Interviewer: The target is a YciI family protein from Solirubrobacterales, and the binder is an antibody Fv, a VH paired with a VL.
Target sequence: MFVLSLTYIVDLEEVDRVRDDHLAWISTQYEAGRFIASGPKVPRTGGVILAKAMPRDELDEVIASDPFTREGIATYNVAQFTATTTADELAALQERV
Starting design: VH: QVQLVQSGAEVKKPGSSVKVSCKASGGSIRYYPISWVRQAPGQGLEWMGWIIISDGLPNYAQKFQGRVIITADESSNTAYMELNSLKSEDTAVYYCAKQGPLFTYEDDPSPAGAFDIWGQGTMVTVSS VL: DIVLTQTPLSLPVSLGDQASISCRSSQSVEQLHLGPVLHWYLQKPGQSPKLLIYKVSNRASGVPDRFSGSGSGTDFTLKISRVEAEDLGVYFCSQSRFLRWTTFGAGTKLELK

Here is the predicted structure of the unmutated complex.
Amino acid sequence: MFVLSLTYIVDLEEVDRVRDDHLAWISTQYEAGRFIASGPKVPRTGGVILAKAMPRDELDEVIASDPFTREGIATYNVAQFTATTTADELAALQERV
Amino acid sequence: QVQLVQSGAEVKKPGSSVKVSCKASGGSIRYYPISWVRQAPGQGLEWMGWIIISDGLPNYAQKFQGRVIITADESSNTAYMELNSLKSEDTAVYYCAKQGPLFTYEDDPSPAGAFDIWGQGTMVTVSS
Amino acid sequence: DIVLTQTPLSLPVSLGDQASISCRSSQSVEQLHLGPVLHWYLQKPGQSPKLLIYKVSNRASGVPDRFSGSGSGTDFTLKISRVEAEDLGVYFCSQSRFLRWTTFGAGTKLELK
């Protein structure tokens, strides 16, 4: 699984200008079954996306297609982990060791 | 492995135009910036502009604004650069280059902002 | 625009020498959370430029460890510990602090004495 940490590199006015396009992109990724949870950081310096396991080549294209990436609004820092343990209601996300 | 393959060398007369193609193979580049960079004989590198193939919206260096047209064809994974009203000083090798991703994995730093893949170059000679 | 000034413009060497090339920027090339967005390319005679070092000090794939980059602020250096014949060519620094927008230094020609 992946933790995608987005950090804004422009003023919030520029973030807000692109925000609707970004949220539309977010919705397409949930519809494709790639994203588990997402939201703004506290304080509002970026966002976090929790993504299901996928090949890195696929994730690279997903990140590259984000309007925030394409318009230079945010950068991504990606941590990959093996979800060896999950809450019971998230058992379908559990990964083999 | 992504490769960028450019169209062949061209000889042009002053006042004409040239259109150079840059096709990606071995992977997708549709969401990464493709830049055009030229090099006159014995000179340095000049950045001309860029496009993201999926967006189709070019951006131009100020020096080339109004003379260069950068386009893309998403279905063929190809970017194009057209230079109009050619002069002898436009004689140069024209390169396309892919900019690296703006993201990084914690275990594998990425070449963010760098041109990590270059085409082989296209010589354009402008002479009467 | 961020102007990059390379020195020297020509660097004659003997094989086995240490070589050092400077790149100075007219303003900061620092990008928030990315660090300095300054890169080095080598263009061998008759070839396309190739990425040598990205983000100051990271060697591109297949680049020998005799190449090293360093610097901070506006002052950056490329070092070659022992010059080999295959290292001859023109070295360019570049910056893309604003990510999509790039400027190049004028180049430094590494050539035999």
Every structure and every verdict on binding here is computed by a model; none of it is measured at the bench. Counting residues straight along each chain as shown, round one is VH Y105T, in CDR-H3. What does it do?

Designer: The modelled interface deteriorates sharply, so the starting design remains the incumbent. Y105 packs on the target's F2, R56, L59 and V78 and hydrogen-bonds to its D60. With T105, the model no longer settles on a reliable placement. Threonine is probably too small, and has no aromatic ring, to cover that patch.

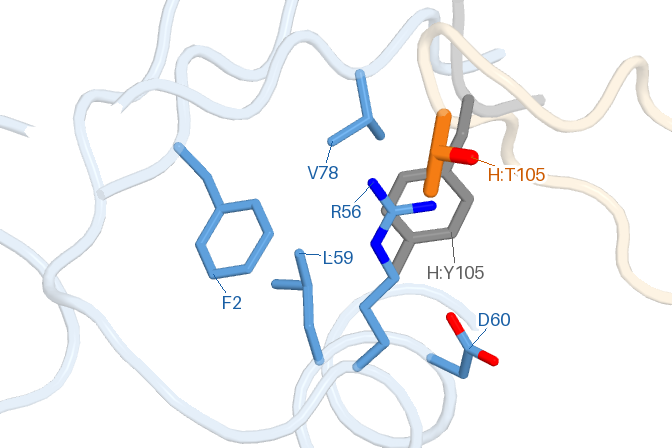
VH Y105T beside the target's F2, R56, L59, D60 and V78, with the old side chain in gray, the new one in orange and the target in blue. Only one of the repeated predictions is pictured each time, with dashes for its possible hydrogen bonds; the discussion ignores those that don't recur across predictions.

Interviewer: Next comes a pair in CDR-H1, VH R30V/Y31S. How does it compare with the incumbent?

Designer: It is expected to be a weaker binder, and it is dropped. Y31 packs on the target's E61, A64, S65 and R70, while S31 keeps only E61. Y32 loses A64 and I52 loses R70, though L57 picks up R70. Position 30 only grazes E61 before and after. The smaller serine probably gives up useful surface, but the two mutations aren't separated here.

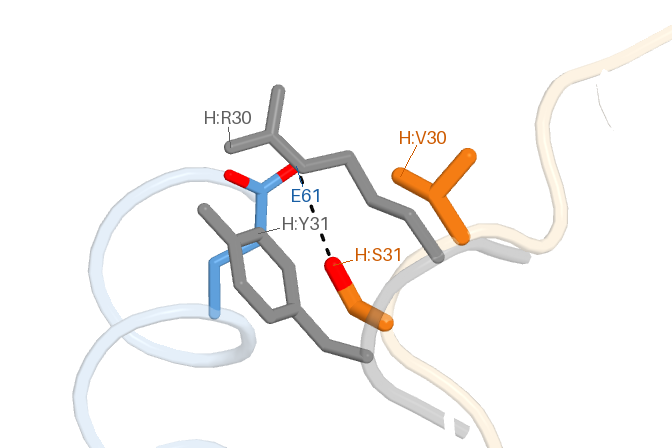
VH R30V/Y31S near the target's E61.

Interviewer: Then Y31 changes again, together with Y105: VH Y31L/Y105D. What is the verdict?

Designer: Strongly negative, by prediction, and the incumbent stays. Neither new side chain gets a trustworthy position. Y31 had covered E61, A64, S65 and R70 on the target, and Y105 had sat among F2, R56, L59, D60 and V78. Aspartate at 105 probably suffers from placing a negative charge near the target's own acidic D60. How much of the damage belongs to Y31L can't be read from this pair.

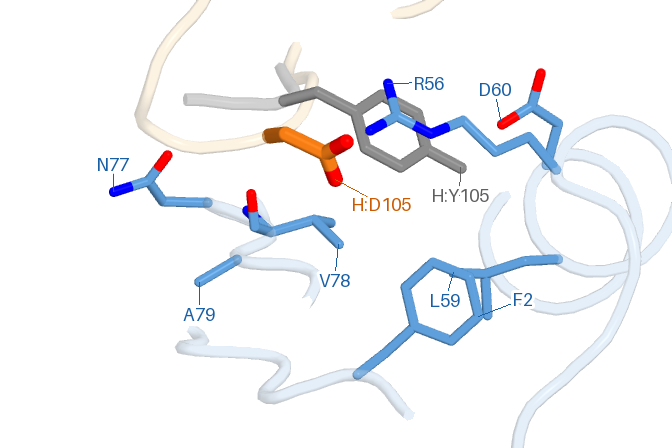
VH Y105D, from the pair Y31L/Y105D, with the target's F2, R56, L59, D60, N77, V78 and A79.

Interviewer: The following round joins CDR-H2 and CDR-H3 in VH L57K/F103L. Lysine for leucine, and leucine for phenylalanine: which way does it go?

Designer: The predicted effect is positive, and this pair becomes the incumbent. Position 57 has no steady target contact with either residue. At 103, phenylalanine packs on the target's D60, I63 and Y76; leucine keeps D60 and I63. Nearby, Y105 gains packing on D60 but loses F2, and T104 loses N77. Leucine is still greasy enough for I63, but the contacts don't really explain the gain, and neither mutation can claim it alone.

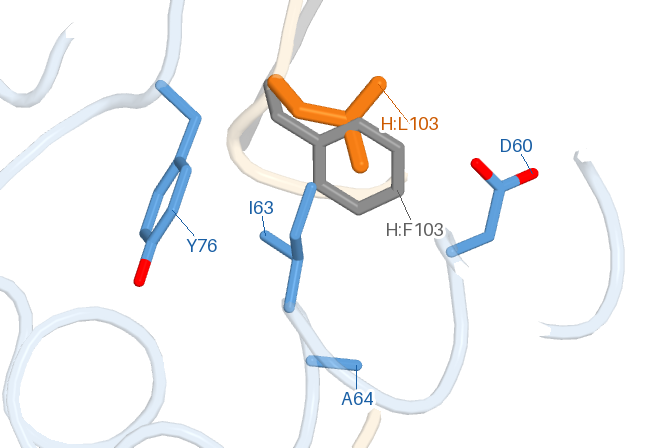
VH F103L, from the pair L57K/F103L, with the target's D60, I63, A64 and Y76.

Interviewer: From that new incumbent, CDR-H3 takes two mutations at once, VH L103E/Y105L. What happens?

Designer: The modelled interface deteriorates badly, and the pair is rejected. L103 packs on the target's D60 and I63; Y105 packs on R56, L59, D60 and V78 and hydrogen-bonds to D60. Neither replacement is placed with any confidence. Glutamate probably fits poorly beside acidic D60 and oily I63, while L105 has no hydroxyl to hydrogen-bond with. The blame stays shared.

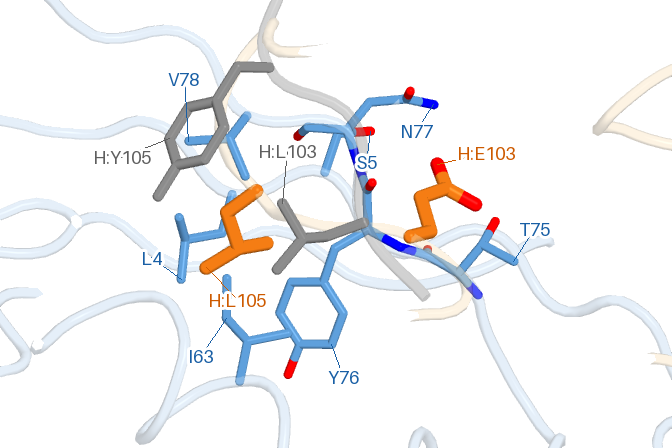
VH L103E/Y105L with the target's L4, S5, I63, T75, Y76, N77 and V78.

Interviewer: Now one mutation in each chain: VH S54F in CDR-H2 and VL L34M in CDR-L1. Is the result stronger or weaker?

Designer: Stronger, according to the model, and both mutations are carried forward. S54 only brushes the target's R70, whereas F54 packs on it, and neighbouring D55 now packs there too. In VL, M34 settles against T75, which L34 merely grazed. The larger phenylalanine probably offers R70 more surface, but the round doesn't show how the gain divides between the chains.

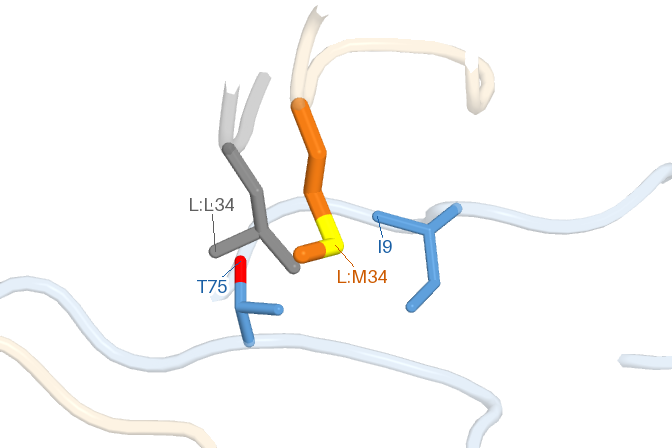
VL L34M, from the pair VH S54F and VL L34M, with the target's I9 and T75.

Interviewer: A gentler swap follows in CDR-H1, VH S28T. Does one extra methyl group matter?

Designer: Hardly: the prediction is about level, so the incumbent keeps its serine. S28 hydrogen-bonds to the target's E61. T28 keeps that bond and adds some packing on the same residue. Both side chains are small and carry a hydroxyl, which probably explains why so little changes.

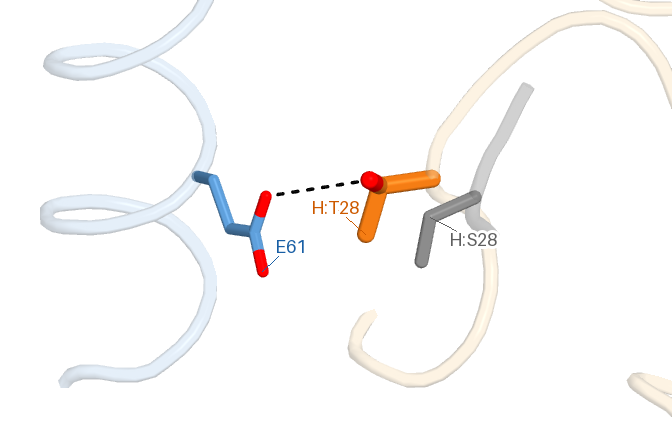
VH S28T beside the target's E61.

Interviewer: VL L99N, in CDR-L3, trades a greasy side chain for a polar one. How does it fare?

Designer: The modelled interface improves, and N99 joins the incumbent. That may look odd, because L99 packs on the target's I9 and N99 has no steady contact in this model. The gains lie elsewhere: the backbone of VH L102 hydrogen-bonds to T75, and the side chain of VL Q31 bonds to the backbone of I9. Those bonds may make up for the lost packing, though why the swap brings them isn't clear.

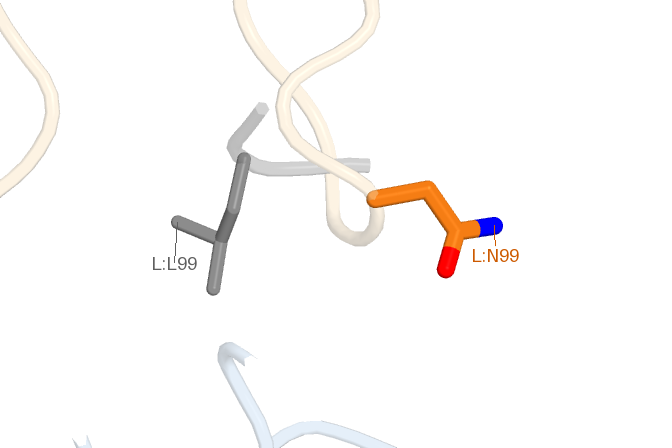
VL L99N, where no target residue is close enough to be drawn.

Interviewer: Back at VH 103 in CDR-H3, the mutation is L103W, alone. Does a much bigger aromatic help?

Designer: It makes no real difference in the prediction, and leucine stays in the incumbent. L103 packs on the target's I63. W103 reaches much further, packing on D60, I63, A64, T69 and Y76 and hydrogen-bonding to D60. Meanwhile, L102 loses its backbone bond to T75 and Y105 loses its packing on D60. The gains and losses probably offset each other, a reminder that more contacts need not mean a better interface.

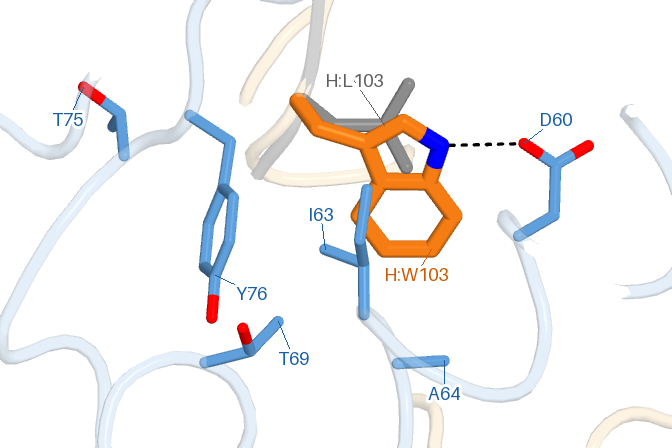
VH L103W with the target's D60, I63, A64, T69, T75 and Y76.

Interviewer: The next round again touches both chains: VH E106W in CDR-H3 and VL R100S in CDR-L3. What does the model make of it?

Designer: It is expected to be a far weaker binder, and the incumbent is unchanged. E106 pairs backbone to backbone with the target's V78 and packs on A79; R100 just grazes E71. After the swap, the model can't place either residue dependably. The bulk of tryptophan may disturb the stretch around V78, but R100S changes at the same time, so that remains a guess.

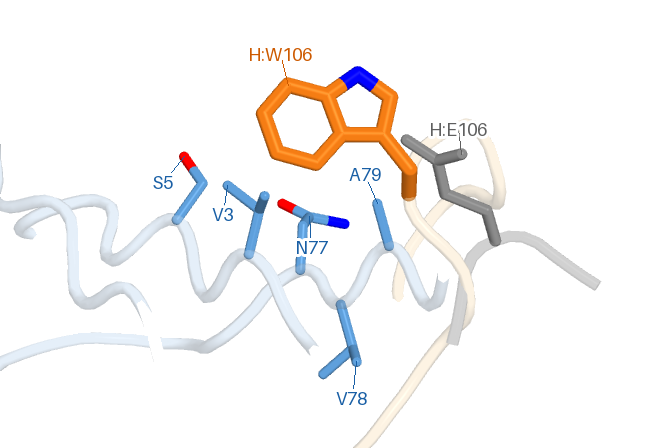
VH E106W, from the pair VH E106W and VL R100S, with the target's V3, S5, N77, V78 and A79.

Interviewer: VH R30I/L102F pairs CDR-H1 with CDR-H3. Better or worse?

Designer: Worse, by prediction, so neither mutation is kept. In the present incumbent, R30 forms a salt bridge with the target's E61, and uncharged isoleucine cannot. F102 keeps its packing on T75 and its backbone pairing with Y76, but loses T69 and the backbone bond to T75. The missing salt bridge is a plausible cause, yet L102F may cost something as well.

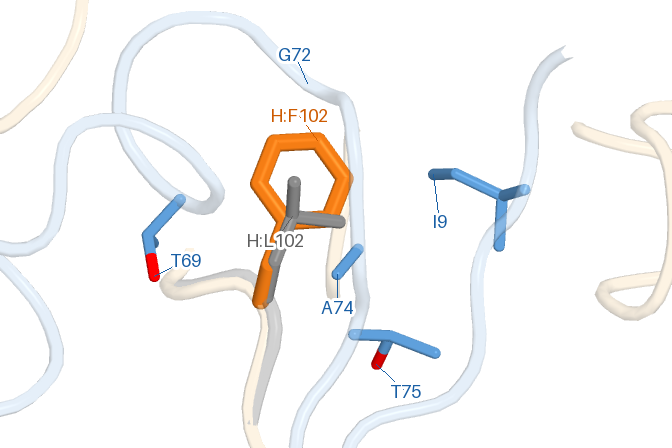
VH L102F, from the pair R30I/L102F, with the target's I9, T69, G72, A74 and T75.

Interviewer: Then glycine goes in twice, as VH S28G/D107G, in CDR-H1 and CDR-H3. What is the effect?

Designer: The predicted effect is negative, and the incumbent holds. D107 makes a salt bridge with the target's R56, and G107 has no side chain to replace it. Position 28 barely meets E61 either way. The lost charge pair is the likelier reason, though the round doesn't test D107G by itself.

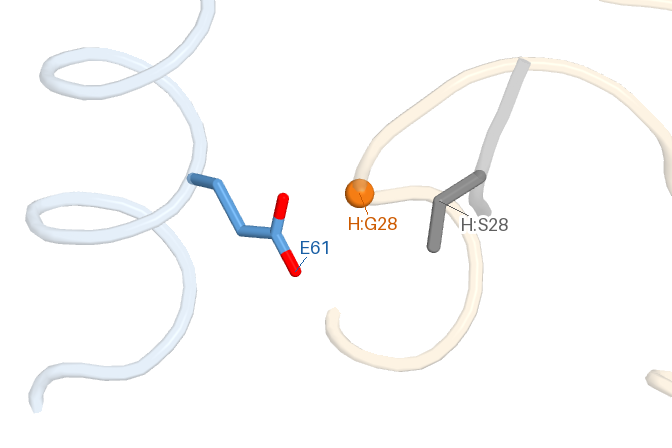
VH S28G, from the pair S28G/D107G, beside the target's E61.

Interviewer: Two tyrosines shrink in the following round, VH Y32L/Y105A. Can the interface take it?

Designer: Not in the model: the interface deteriorates severely, and both tyrosines stay. Y32, in CDR-H1, packs on the target's A64. Y105, in CDR-H3, covers R56, L59, D60 and V78 and hydrogen-bonds to D60. Neither replacement gets a dependable position. Alanine is probably far too small for the space tyrosine fills at 105, while the share due to Y32L is unknown.

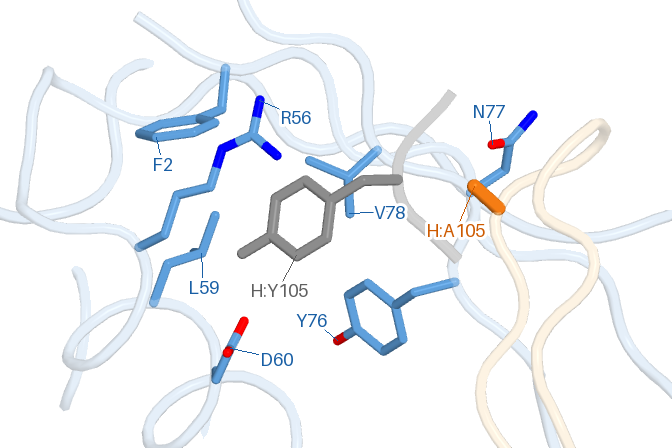
VH Y105A, from the pair Y32L/Y105A, with the target's F2, R56, L59, D60, Y76, N77 and V78.

Interviewer: VH L103F brings back the original CDR-H3 residue, this time with VL L32I in CDR-L1. How does that turn out?

Designer: It is expected to be a much weaker binder, and the incumbent remains. F103 actually gains contacts, packing on the target's D60, I63 and Y76 where L103 has only I63. VL L32 packs on I9 and V10, but I32 just skims Y8 and I9. That lost packing may contribute, but the contacts don't account for so large a drop, and the pair leaves the cause open.

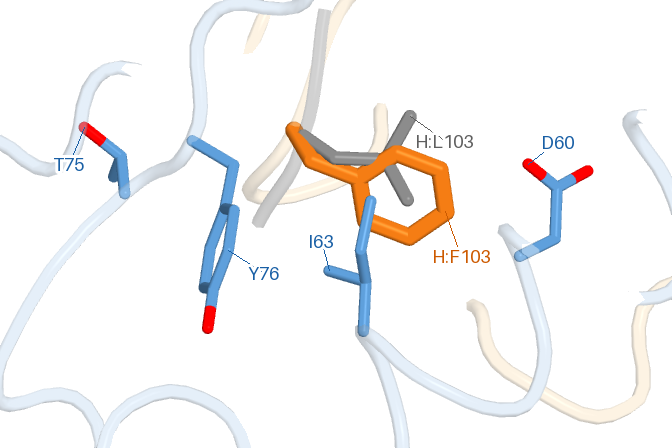
VH L103F, from the pair VH L103F and VL L32I, with the target's D60, I63, T75 and Y76.

Interviewer: VH Y31L returns, now without a partner. What does it show?

Designer: A steep predicted loss, and this time it belongs to Y31L alone. Y31 stays in the incumbent. The tyrosine packs on the target's E61, A64, S65 and R70; the leucine packs only on D60. Y32 also loses A64, and both I52 and F54 lose R70. VL H33 gains T45, which doesn't compensate. Leucine, smaller and without an aromatic ring, probably can't span the same surface.

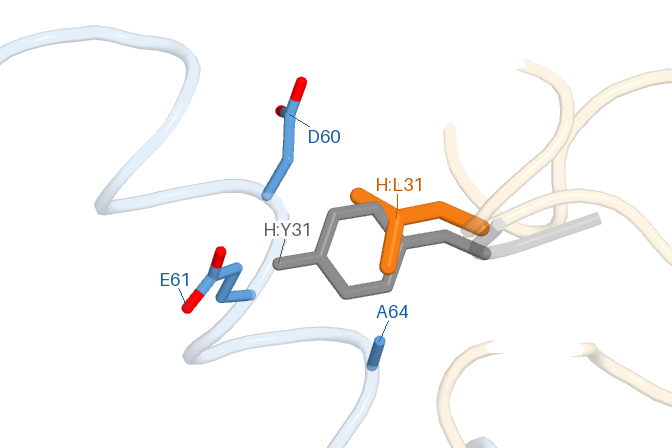
VH Y31L with the target's D60, E61 and A64.

Interviewer: VH A112I sits late in CDR-H3, at a position with no steady target contact. Does it register at all?

Designer: It does: the modelled interface improves, and I112 enters the incumbent. The contacts don't say why. I112 only just touches the target's T75, and L102 loses its backbone hydrogen bond to that same residue. The larger hydrophobic side chain might steady the loop, but nothing in the contacts confirms it.

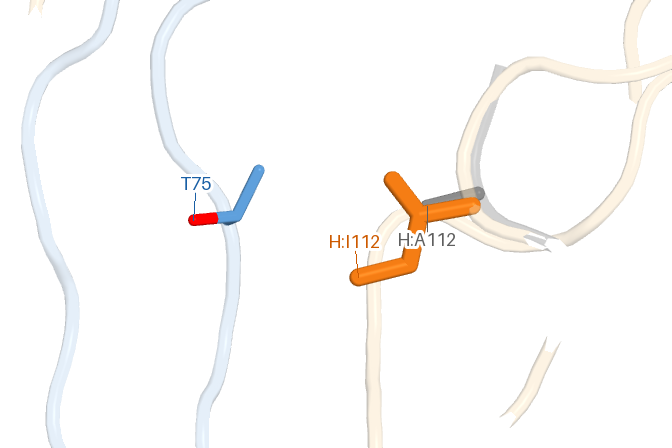
VH A112I beside the target's T75.

Interviewer: And VH L103Y/Y105R, both in CDR-H3?

Designer: The prediction is sharply negative, and the incumbent stands. L103 had packed on the target's D60 and I63, and Y105 on R56, L59, D60 and V78, with its hydrogen bond to D60. Neither new residue is placed reliably. Arginine at 105 probably clashes in charge with the target's R56, though L103Y could share the fault.

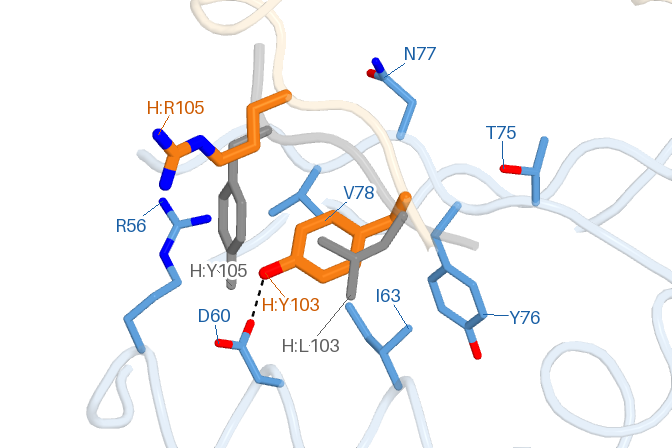
VH L103Y/Y105R with the target's R56, D60, I63, T75, Y76, N77 and V78.

Interviewer: So which design finishes as the overall best?

Designer: The one from the A112I round. It carries VH S54F, L57K, F103L and A112I with VL L34M and L99N, and it is predicted to be a far stronger binder than the start.
Final design: VH: QVQLVQSGAEVKKPGSSVKVSCKASGGSIRYYPISWVRQAPGQGLEWMGWIIIFDGKPNYAQKFQGRVIITADESSNTAYMELNSLKSEDTAVYYCAKQGPLLTYEDDPSPIGAFDIWGQGTMVTVSS VL: DIVLTQTPLSLPVSLGDQASISCRSSQSVEQLHMGPVLHWYLQKPGQSPKLLIYKVSNRASGVPDRFSGSGSGTDFTLKISRVEAEDLGVYFCSQSRFNRWTTFGAGTKLELK

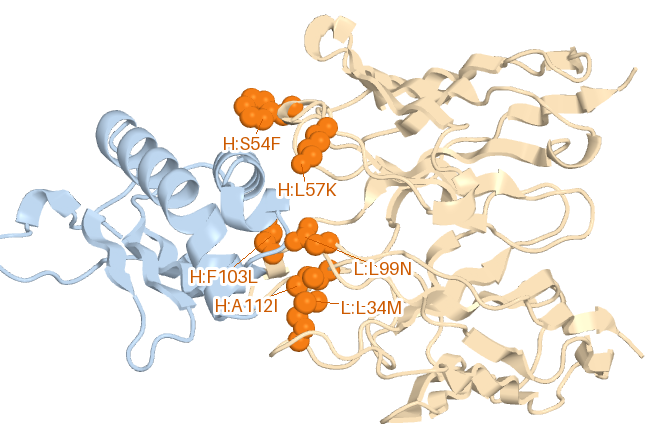
The whole final complex, with the target in pale blue, the binder in pale orange and the side chains that differ from the start as orange spheres.

Interviewer: What, then, does this target want from a binder?

Designer: Above all, the predictions favor tyrosine at VH 105, set among the target's R56, L59, D60 and V78. Threonine alone fails there, and aspartate, leucine, alanine and arginine all fail in pairs. Tyrosine at VH 31 is the other clear anchor, over E61, A64, S65 and R70; leucine alone costs a great deal.

VH 103 favors a hydrophobic side chain against I63. Leucine serves well and tryptophan roughly matches it, while glutamate, tyrosine and phenylalanine appear only in losing pairs, so their own effects stay uncertain.

Charge matters too. Keeping D107 opposite R56 and R30 opposite E61 looks wise, though both were tested only in pairs. Around R70, phenylalanine at VH 54 comes with a predicted gain, shared with VL L34M, which packs on T75. VH 28 tolerates serine or threonine.

In VL, asparagine is favored at 99, and in the final model its side chain hydrogen-bonds to the backbone of E71. Leucine at VL 32, against I9 and V10, is the safer choice on limited evidence. Isoleucine at VH 112 helps for reasons the contacts don't reveal.

What to avoid, then, is shrinking or charging position 105, trimming Y31, or judging a mutation by how many contacts it adds.